An arginine on a helix of the bacterial enzyme sortase is the landmark of this site, offering both a charged tip and a long aliphatic stem. Nearby lie nonpolar side chains and a loop with exposed backbone. The binder is a nanobody, and each chain is numbered sequentially, without an antibody scheme. All structures and outcomes are computed predictions, and real binding may differ.

Target: MILYHGSNVEVRRPKLLKKQRQLDFGAGFYTTSDLNQAVRWAKRTSWRLGEPNSVVSVYELRDDQILDLRTLRFKIPDQGWLRFIVANRKGLPILDSWDLIIGPVANDLTASVIDLFLDGMYDEDEAIRRLLPQKLKDQITFKTNTAIQLLEWKEAILCE

Starting nanobody: EVQLLESGGGEVQPGGSLRLSCAASGFDFYFSHMSWYRQAPGKQREWVSVIDYFLQTQYAESVKGRFTISRDNAKNTLYLQMSSLRAEDTAVYYCAKIGGTNREDIDYWGQGTLVTVKP

Predicted starting complex, target first:
Amino acid sequence: MILYHGSNVEVRRPKLLKKQRQLDFGAGFYTTSDLNQAVRWAKRTSWRLGEPNSVVSVYELRDDQILDLRTLRFKIPDQGWLRFIVANRKGLPILDSWDLIIGPVANDLTASVIDLFLDGMYDEDEAIRRLLPQKLKDQITFKTNTAIQLLEWKEAILCE
Amino acid sequence: EVQLLESGGGEVQPGGSLRLSCAASGFDFYFSHMSWYRQAPGKQREWVSVIDYFLQTQYAESVKGRFTISRDNAKNTLYLQMSSLRAEDTAVYYCAKIGGTNREDIDYWGQGTLVTVKP
């Protein structure tokens, strides 16, 4: 499969950063299978950092290599997905070790629902009712060096 | 004060079913990983099942397909549905709160509830 990473620079040799912000799937190297999603990430990163370039790094990951990885997968933005995101945002311990985490990426609408849930404005049932209909792009987060080493560099795409 | 209070134990015939409950208080149950253990007379305590707070579950091989762990965060209650019970399932069953990222790191134990499968 082809995976994309959006940034202000090309990332030829991805690696796990020692310190990361509280992200939805926790610390790791973040990719998507949707090129447009990666372009949006690259532009947001360049804007946030005040940098002139938006770059999408392109990798290949062979499906047969994934079979040996411990993979946590969420198909839809359901109860388990919501709780996992909340746990990572709060920095709570995640049971077991994972190499890959695959699931929906939050957009502006789902991020607002999650924020209202965290603030106590929605109970869990109400939050799930608003999340389940959403058609979200995927996010593939690499959690270990063993998993990252399976990424084969293909090219960089400079965005406008 | 942390409390884990098991209930639902009792005597049952082979092939029968029981549902164990564990009422939790004194900690944030919603964000806790929870587990069941059991101890047969004269044996070491052994792991039975685990459920994390994002609803991933795992089972000991000896109970797979017969036992189901679940949780109700609104009631702060952990459950173990046991079916197709066998004599070797006779034990005291304990509710446990996991304290970290390793399922063997137990913060708190319940008092236990006895399950007896009559021959």

The arginine is target R83, approached by CDR1 and CDR2. The target loop around P93 to D96 meets all three CDRs. Each round modifies the incumbent, the best design so far, and is judged against it.

## Round 1: Y30H and Q56I

Carrying Y30H and Q56I, the binder is predicted to attach less firmly. In CDR1, Y30 lies against target R83 and hydrogen-bonds to target E124, while Q56 in CDR2 touches target L72. The variant cannot be placed reliably, so neither replacement can be singled out. The starting design stays.

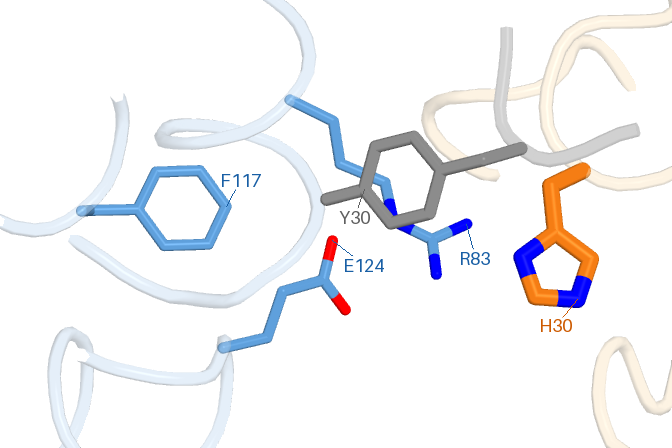
Y30H beside target R83, F117 and E124, with the old side chain gray, the new one orange and target residues blue. These views use one predicted model apiece and draw its polar contacts as dashes; only those that persist from model to model count as bonds in the text.

## Round 2: F54I

With F54I, modelled binding goes up. This CDR2 position sits among target L72, F74, G80, R83 and F84, where strand meets helix. Isoleucine keeps those contacts but gives up target I94, which binder H33 now touches, and binder L55 eases away from target Q79. A smaller, branched hydrocarbon may fit this largely nonpolar patch better than a ring. The variant becomes the incumbent.

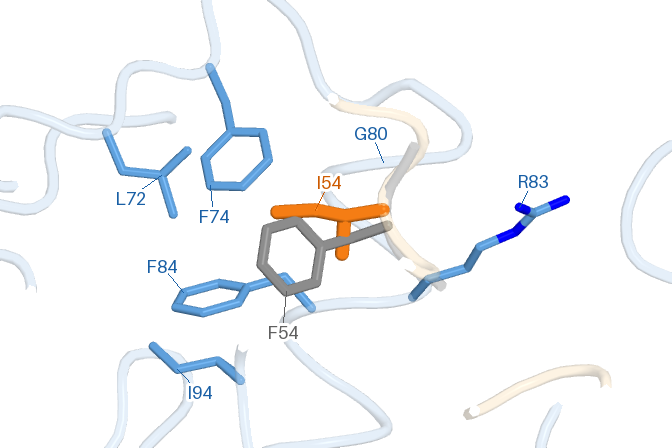
F54I among target L72, F74, G80, R83, F84 and I94.

## Round 3: H33L and Y53V

If H33L and Y53V are applied, binding is expected to go down. H33 in CDR1 hydrogen-bonds to the target backbone at P93 and L95, and Y53 in CDR2 does so at P93. Their nonpolar successors offer only packing. The binder shifts, forming some new contacts but losing the backbone bond between its T101 and target D96. The loop plausibly needs a polar partner, and the pair is dropped.

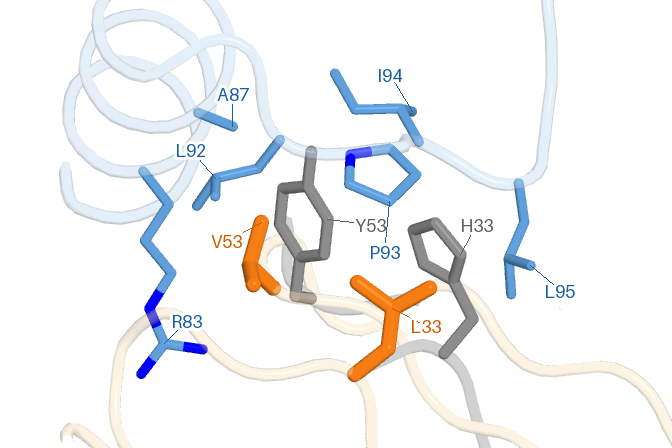
Y53V and H33L near target A87 and L92 to L95.

## Round 4: T101A and R103H

After T101A and R103H in CDR3, the binder shows a predicted loss in affinity. Alanine preserves the backbone bond to target D96 but lacks threonine's contact with target P93. Binder position 103 only grazes the loop with either side chain. Lost packing may be the cost, although the replacements are not tested separately. Neither is kept.

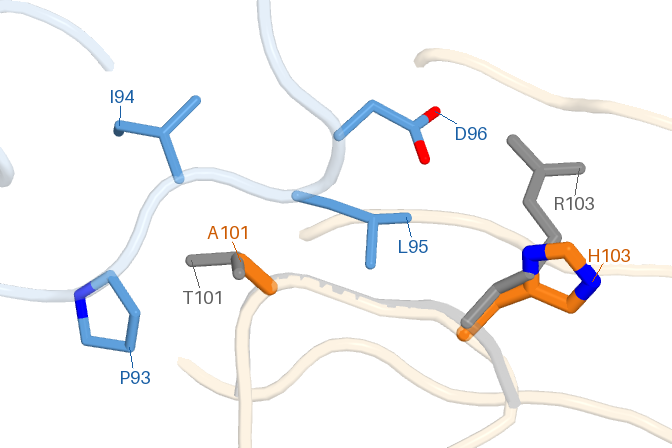
T101A and R103H along target P93 to D96.

## Round 5: L55D

As for L55D, the binder is computed to bind about as well as before. L55 in CDR2 merely brushes target Q79 and R83, whereas aspartate forms a salt bridge with the arginine. Meanwhile binder Y53 loses its bond to target P93. That loss, or the cost of stripping water from the charges, may cancel the gain. Leucine stays.

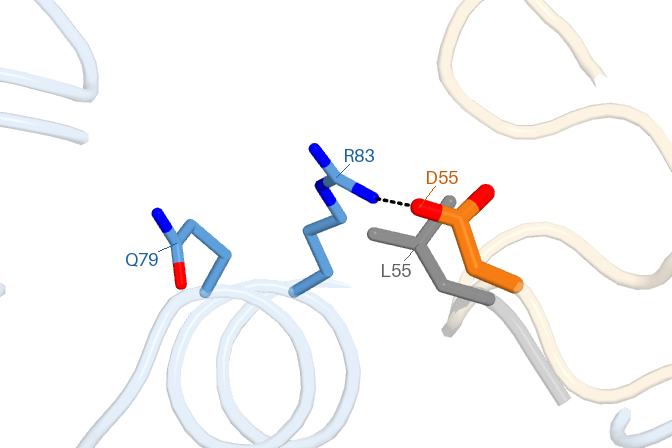
L55D beside target Q79 and R83.

## Round 6: Y30F and I98L

The predicted effect of Y30F and I98L is much weaker binding. Phenylalanine keeps the ring but lacks the hydroxyl available to target R83 and E124. Leucine reshapes a CDR3 side chain that rests on target L95. Either could matter, but no dependable structure emerges to show how, and both are discarded.

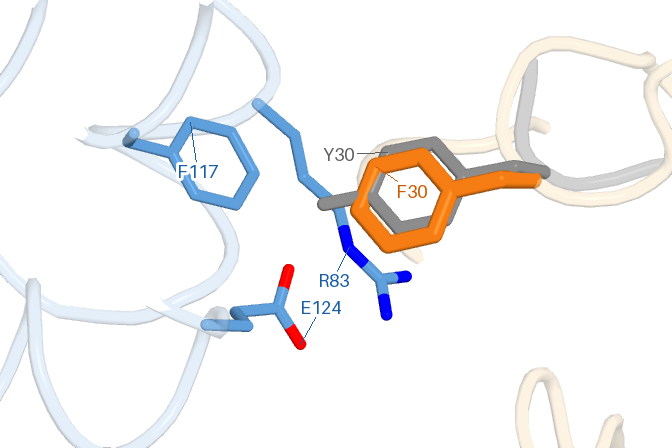
Y30F with target R83, F117 and E124.

## Round 7: Q56Y

Carrying Q56Y, the binder is expected to attach far less firmly. Glutamine lies against target L72, and a bulky ring may be hard to accommodate there. The variant's position on the target is too uncertain to confirm this. Glutamine remains.

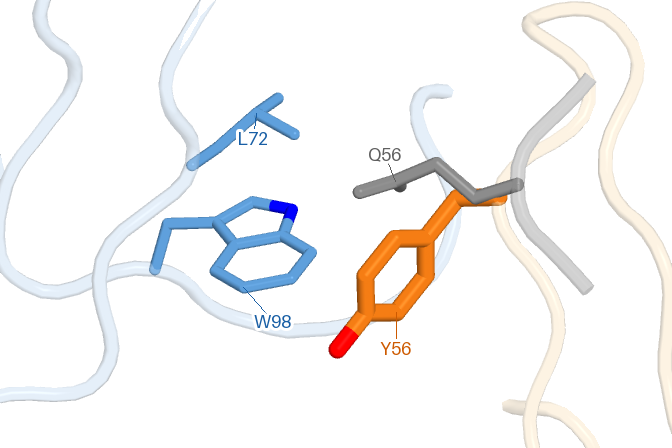
Q56Y near target L72 and W98.

## Round 8: Y30T and L55I

With Y30T and L55I, computed binding goes down. Threonine makes no lasting contact where tyrosine hydrogen-bonds to target R83 and E124. Binder I55, like leucine, only skims the helix. The contacts point toward position 30 without isolating it, and the incumbent stands.

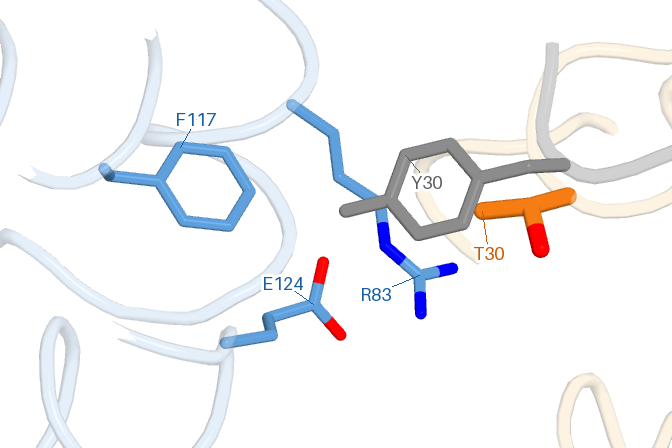
Y30T with target R83, F117 and E124.

## Round 9: H33L and Y53D

If H33L and Y53D are applied, binding is predicted to fall sharply. The pair removes side chains that hydrogen-bond to the target loop and introduces a charge where tyrosine meets nonpolar target A87 and I94. That mismatch is a possible cause, though the variant finds no convincing placement. It is set aside.

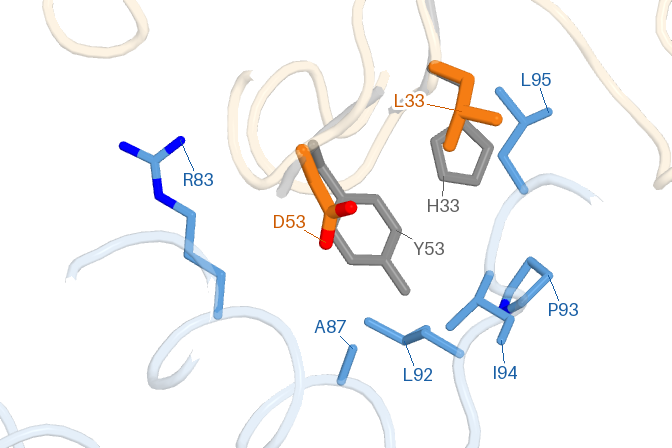
Y53D and H33L, laid onto the incumbent's pose, near target A87 and L92 to L95.

## Round 10: Y30N

After Y30N, the binder shows a modelled gain in affinity. Asparagine gives up target E124 and the ring's packing, but engages target R83 through both backbone and side chain. Binder L55 also settles against target Q79. A compact polar residue seems to suit this spot, provided it bonds to the arginine, as threonine does not. This is the new incumbent.

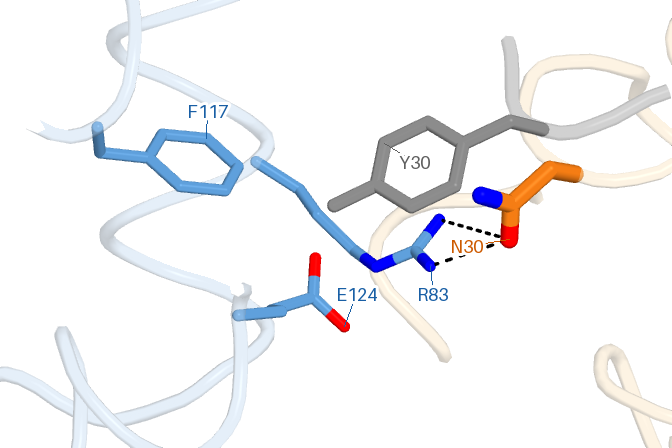
Y30N with target R83, F117 and E124.

## Round 11: L55I and G100A

As for L55I and G100A, the binder is predicted to bind far worse. I55 still meets target Q79, and A100 in CDR3 now presses on target P93. However, binder H33 loses its hydrogen bonds to the loop, and binder I54 leaves target L72. The added methyl may wedge the surfaces apart, though it is not tested alone. Both replacements are dropped.

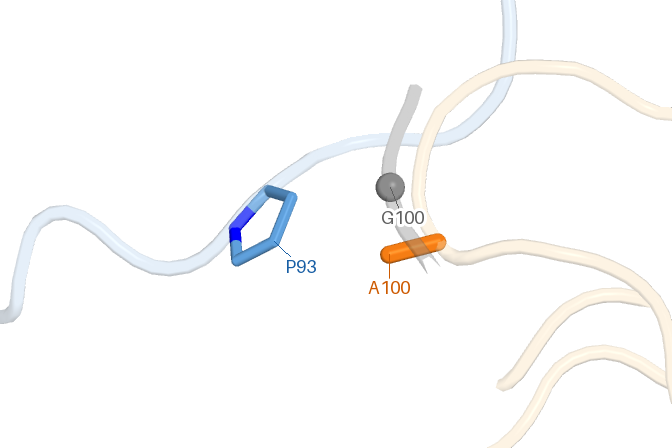
G100A beside target P93.

## Round 12: Y53H

The expected effect of Y53H is neither stronger nor weaker binding. Histidine preserves the hydrogen bonds to target R83 and P93 while losing contact with target A87. It appears to be an adequate substitute, and the incumbent keeps tyrosine.

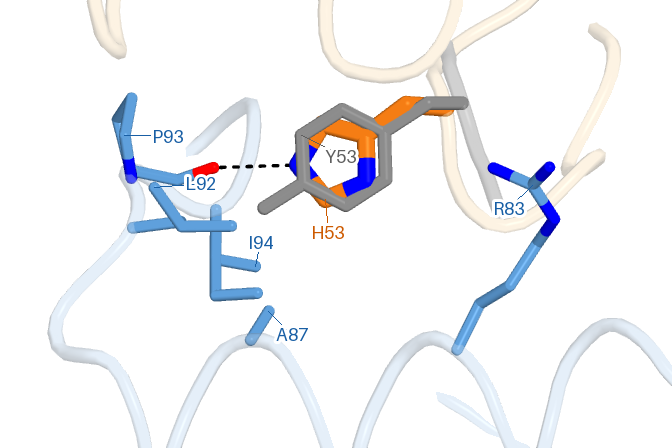
Y53H among target R83, A87 and L92 to I94.

## Round 13: L55F and I98T

Carrying L55F and I98T, the binder is modelled as attaching less firmly. F55 adds contact with target R83, but T98 scarcely reaches target L95. A salt bridge that the incumbent now makes between its R103 and target D96 also disappears. Losses at the loop may outweigh the added packing, and the pair is not retained.

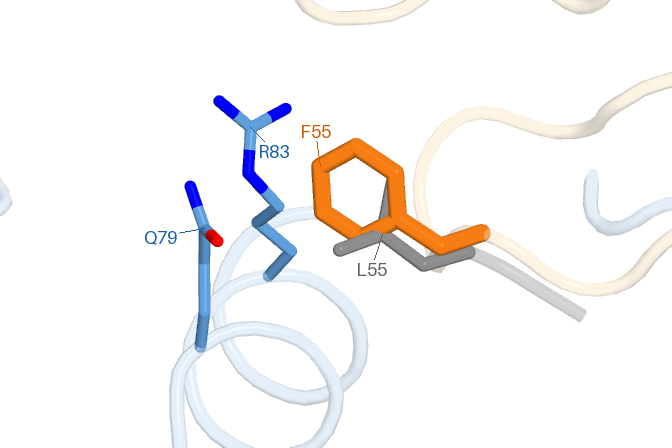
L55F beside target Q79 and R83.

## Round 14: H33F and Y53M

With H33F and Y53M, predicted binding drops steeply, and no reliable arrangement is found. Neither new side chain can reproduce the hydrogen bonds to the target loop's backbone. As in rounds 3 and 9, removing binder H33 is a suspect, but position 53 changes alongside it. The incumbent holds.

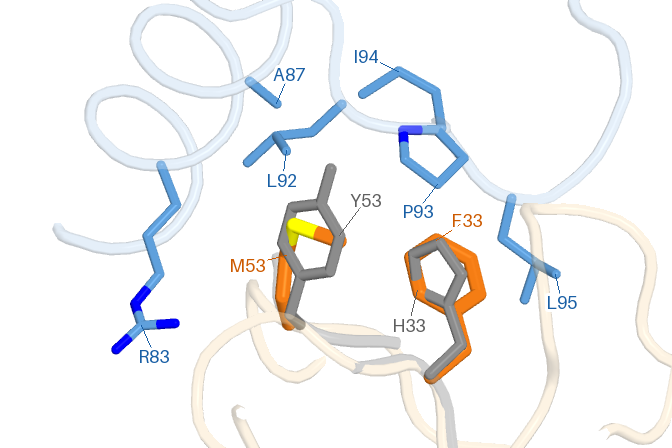
Y53M and H33F, laid onto the incumbent's pose, near target A87 and L92 to L95.

## Round 15: R103Y

If R103Y is applied, binding is expected to go down greatly. Binder R103 pairs with target D96, despite the like charge of target R70 nearby. Tyrosine trades that salt bridge for packing against target L95, and binder N30 loses a hydrogen bond to target R83. The charge seems more useful here than a ring, and arginine stays.

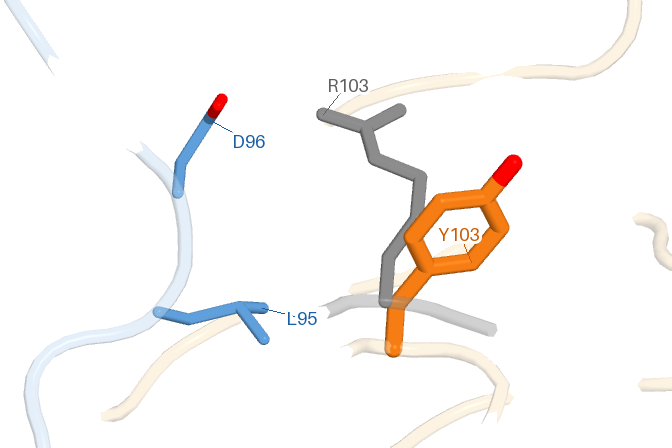
R103Y beside target L95 and D96.

## Round 16: T101A and R103N

After T101A and R103N, the binder shows a large computed loss in affinity. The replacements trim a side chain lying against target P93 and I94 and remove the charge facing target D96. CDR3 probably loses its hold on the loop, though the variant's geometry is uncertain. Neither is carried forward.

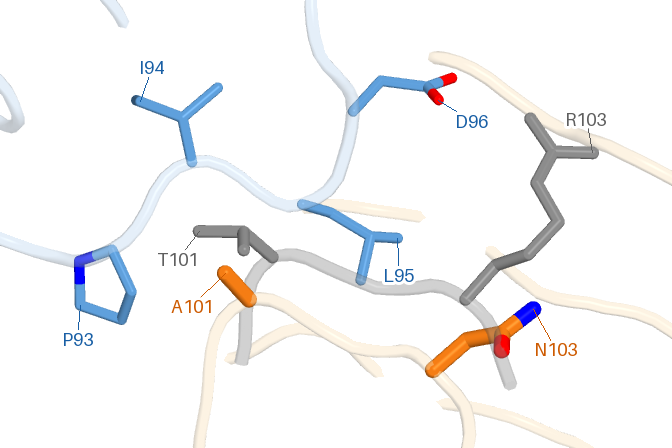
T101A and R103N along target P93 to D96.

## Round 17: N30S and Y53L

As for N30S and Y53L, the binder is predicted to bind better. Serine maintains asparagine's hydrogen bonds to target R83. Leucine gives up the bond to target P93, retains the backbone bond to target R83, and lies against that arginine as well as target A87. Binder H33 regains target I94, while binder Q56 leaves target L72. A closer fit to the helix may explain the gain, which belongs to the pair. Both are kept.

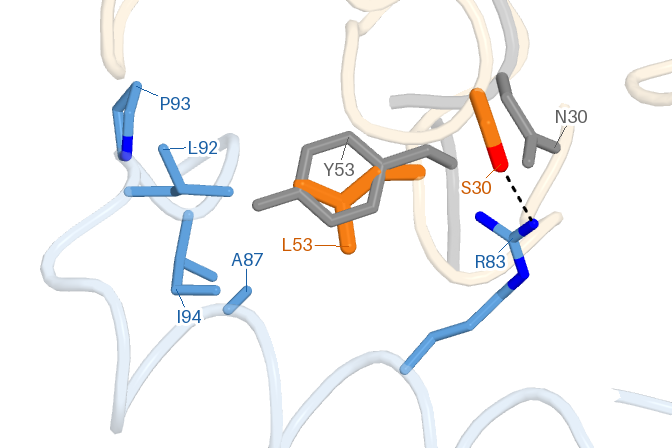
Y53L and N30S with target R83, A87 and L92 to I94.

## The resulting design

The best design combines Y30S, Y53L and F54I, and its predicted binding is far stronger than that of the start.

Final nanobody: EVQLLESGGGEVQPGGSLRLSCAASGFDFSFSHMSWYRQAPGKQREWVSVIDLILQTQYAESVKGRFTISRDNAKNTLYLQMSSLRAEDTAVYYCAKIGGTNREDIDYWGQGTLVTVKP

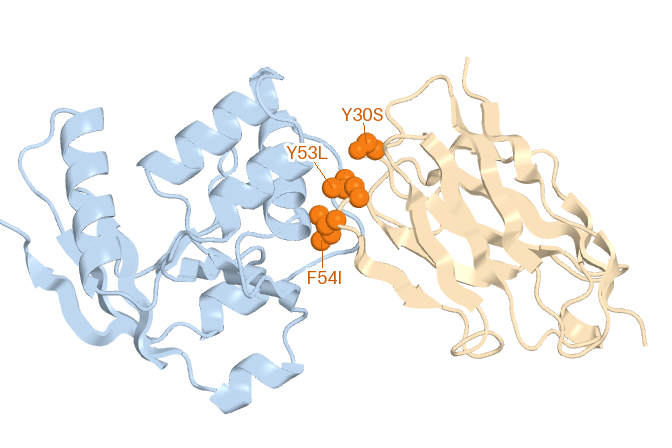
The final complex, with the target pale blue, the binder pale orange and side chains that differ from the start as orange spheres.

At the target helix, the predictions favor a small polar binder residue at 30, serine or asparagine, that hydrogen-bonds to target R83. Around it they favor nonpolar packing from binder F31, L53 and L55, with isoleucine at 54 in the patch lined by target L72, F74 and F84.

At the target loop, they favor keeping binder H33 for backbone hydrogen bonds, I98 and T101 for packing, glycine at 100 and arginine at 103, although support for all but the arginine comes from paired replacements. A salt bridge from binder position 55 brings no predicted advantage. The choices to avoid are tyrosine at 56 or 103 and combinations that put a nonpolar residue at 33, leaving the loop's backbone without its polar partner.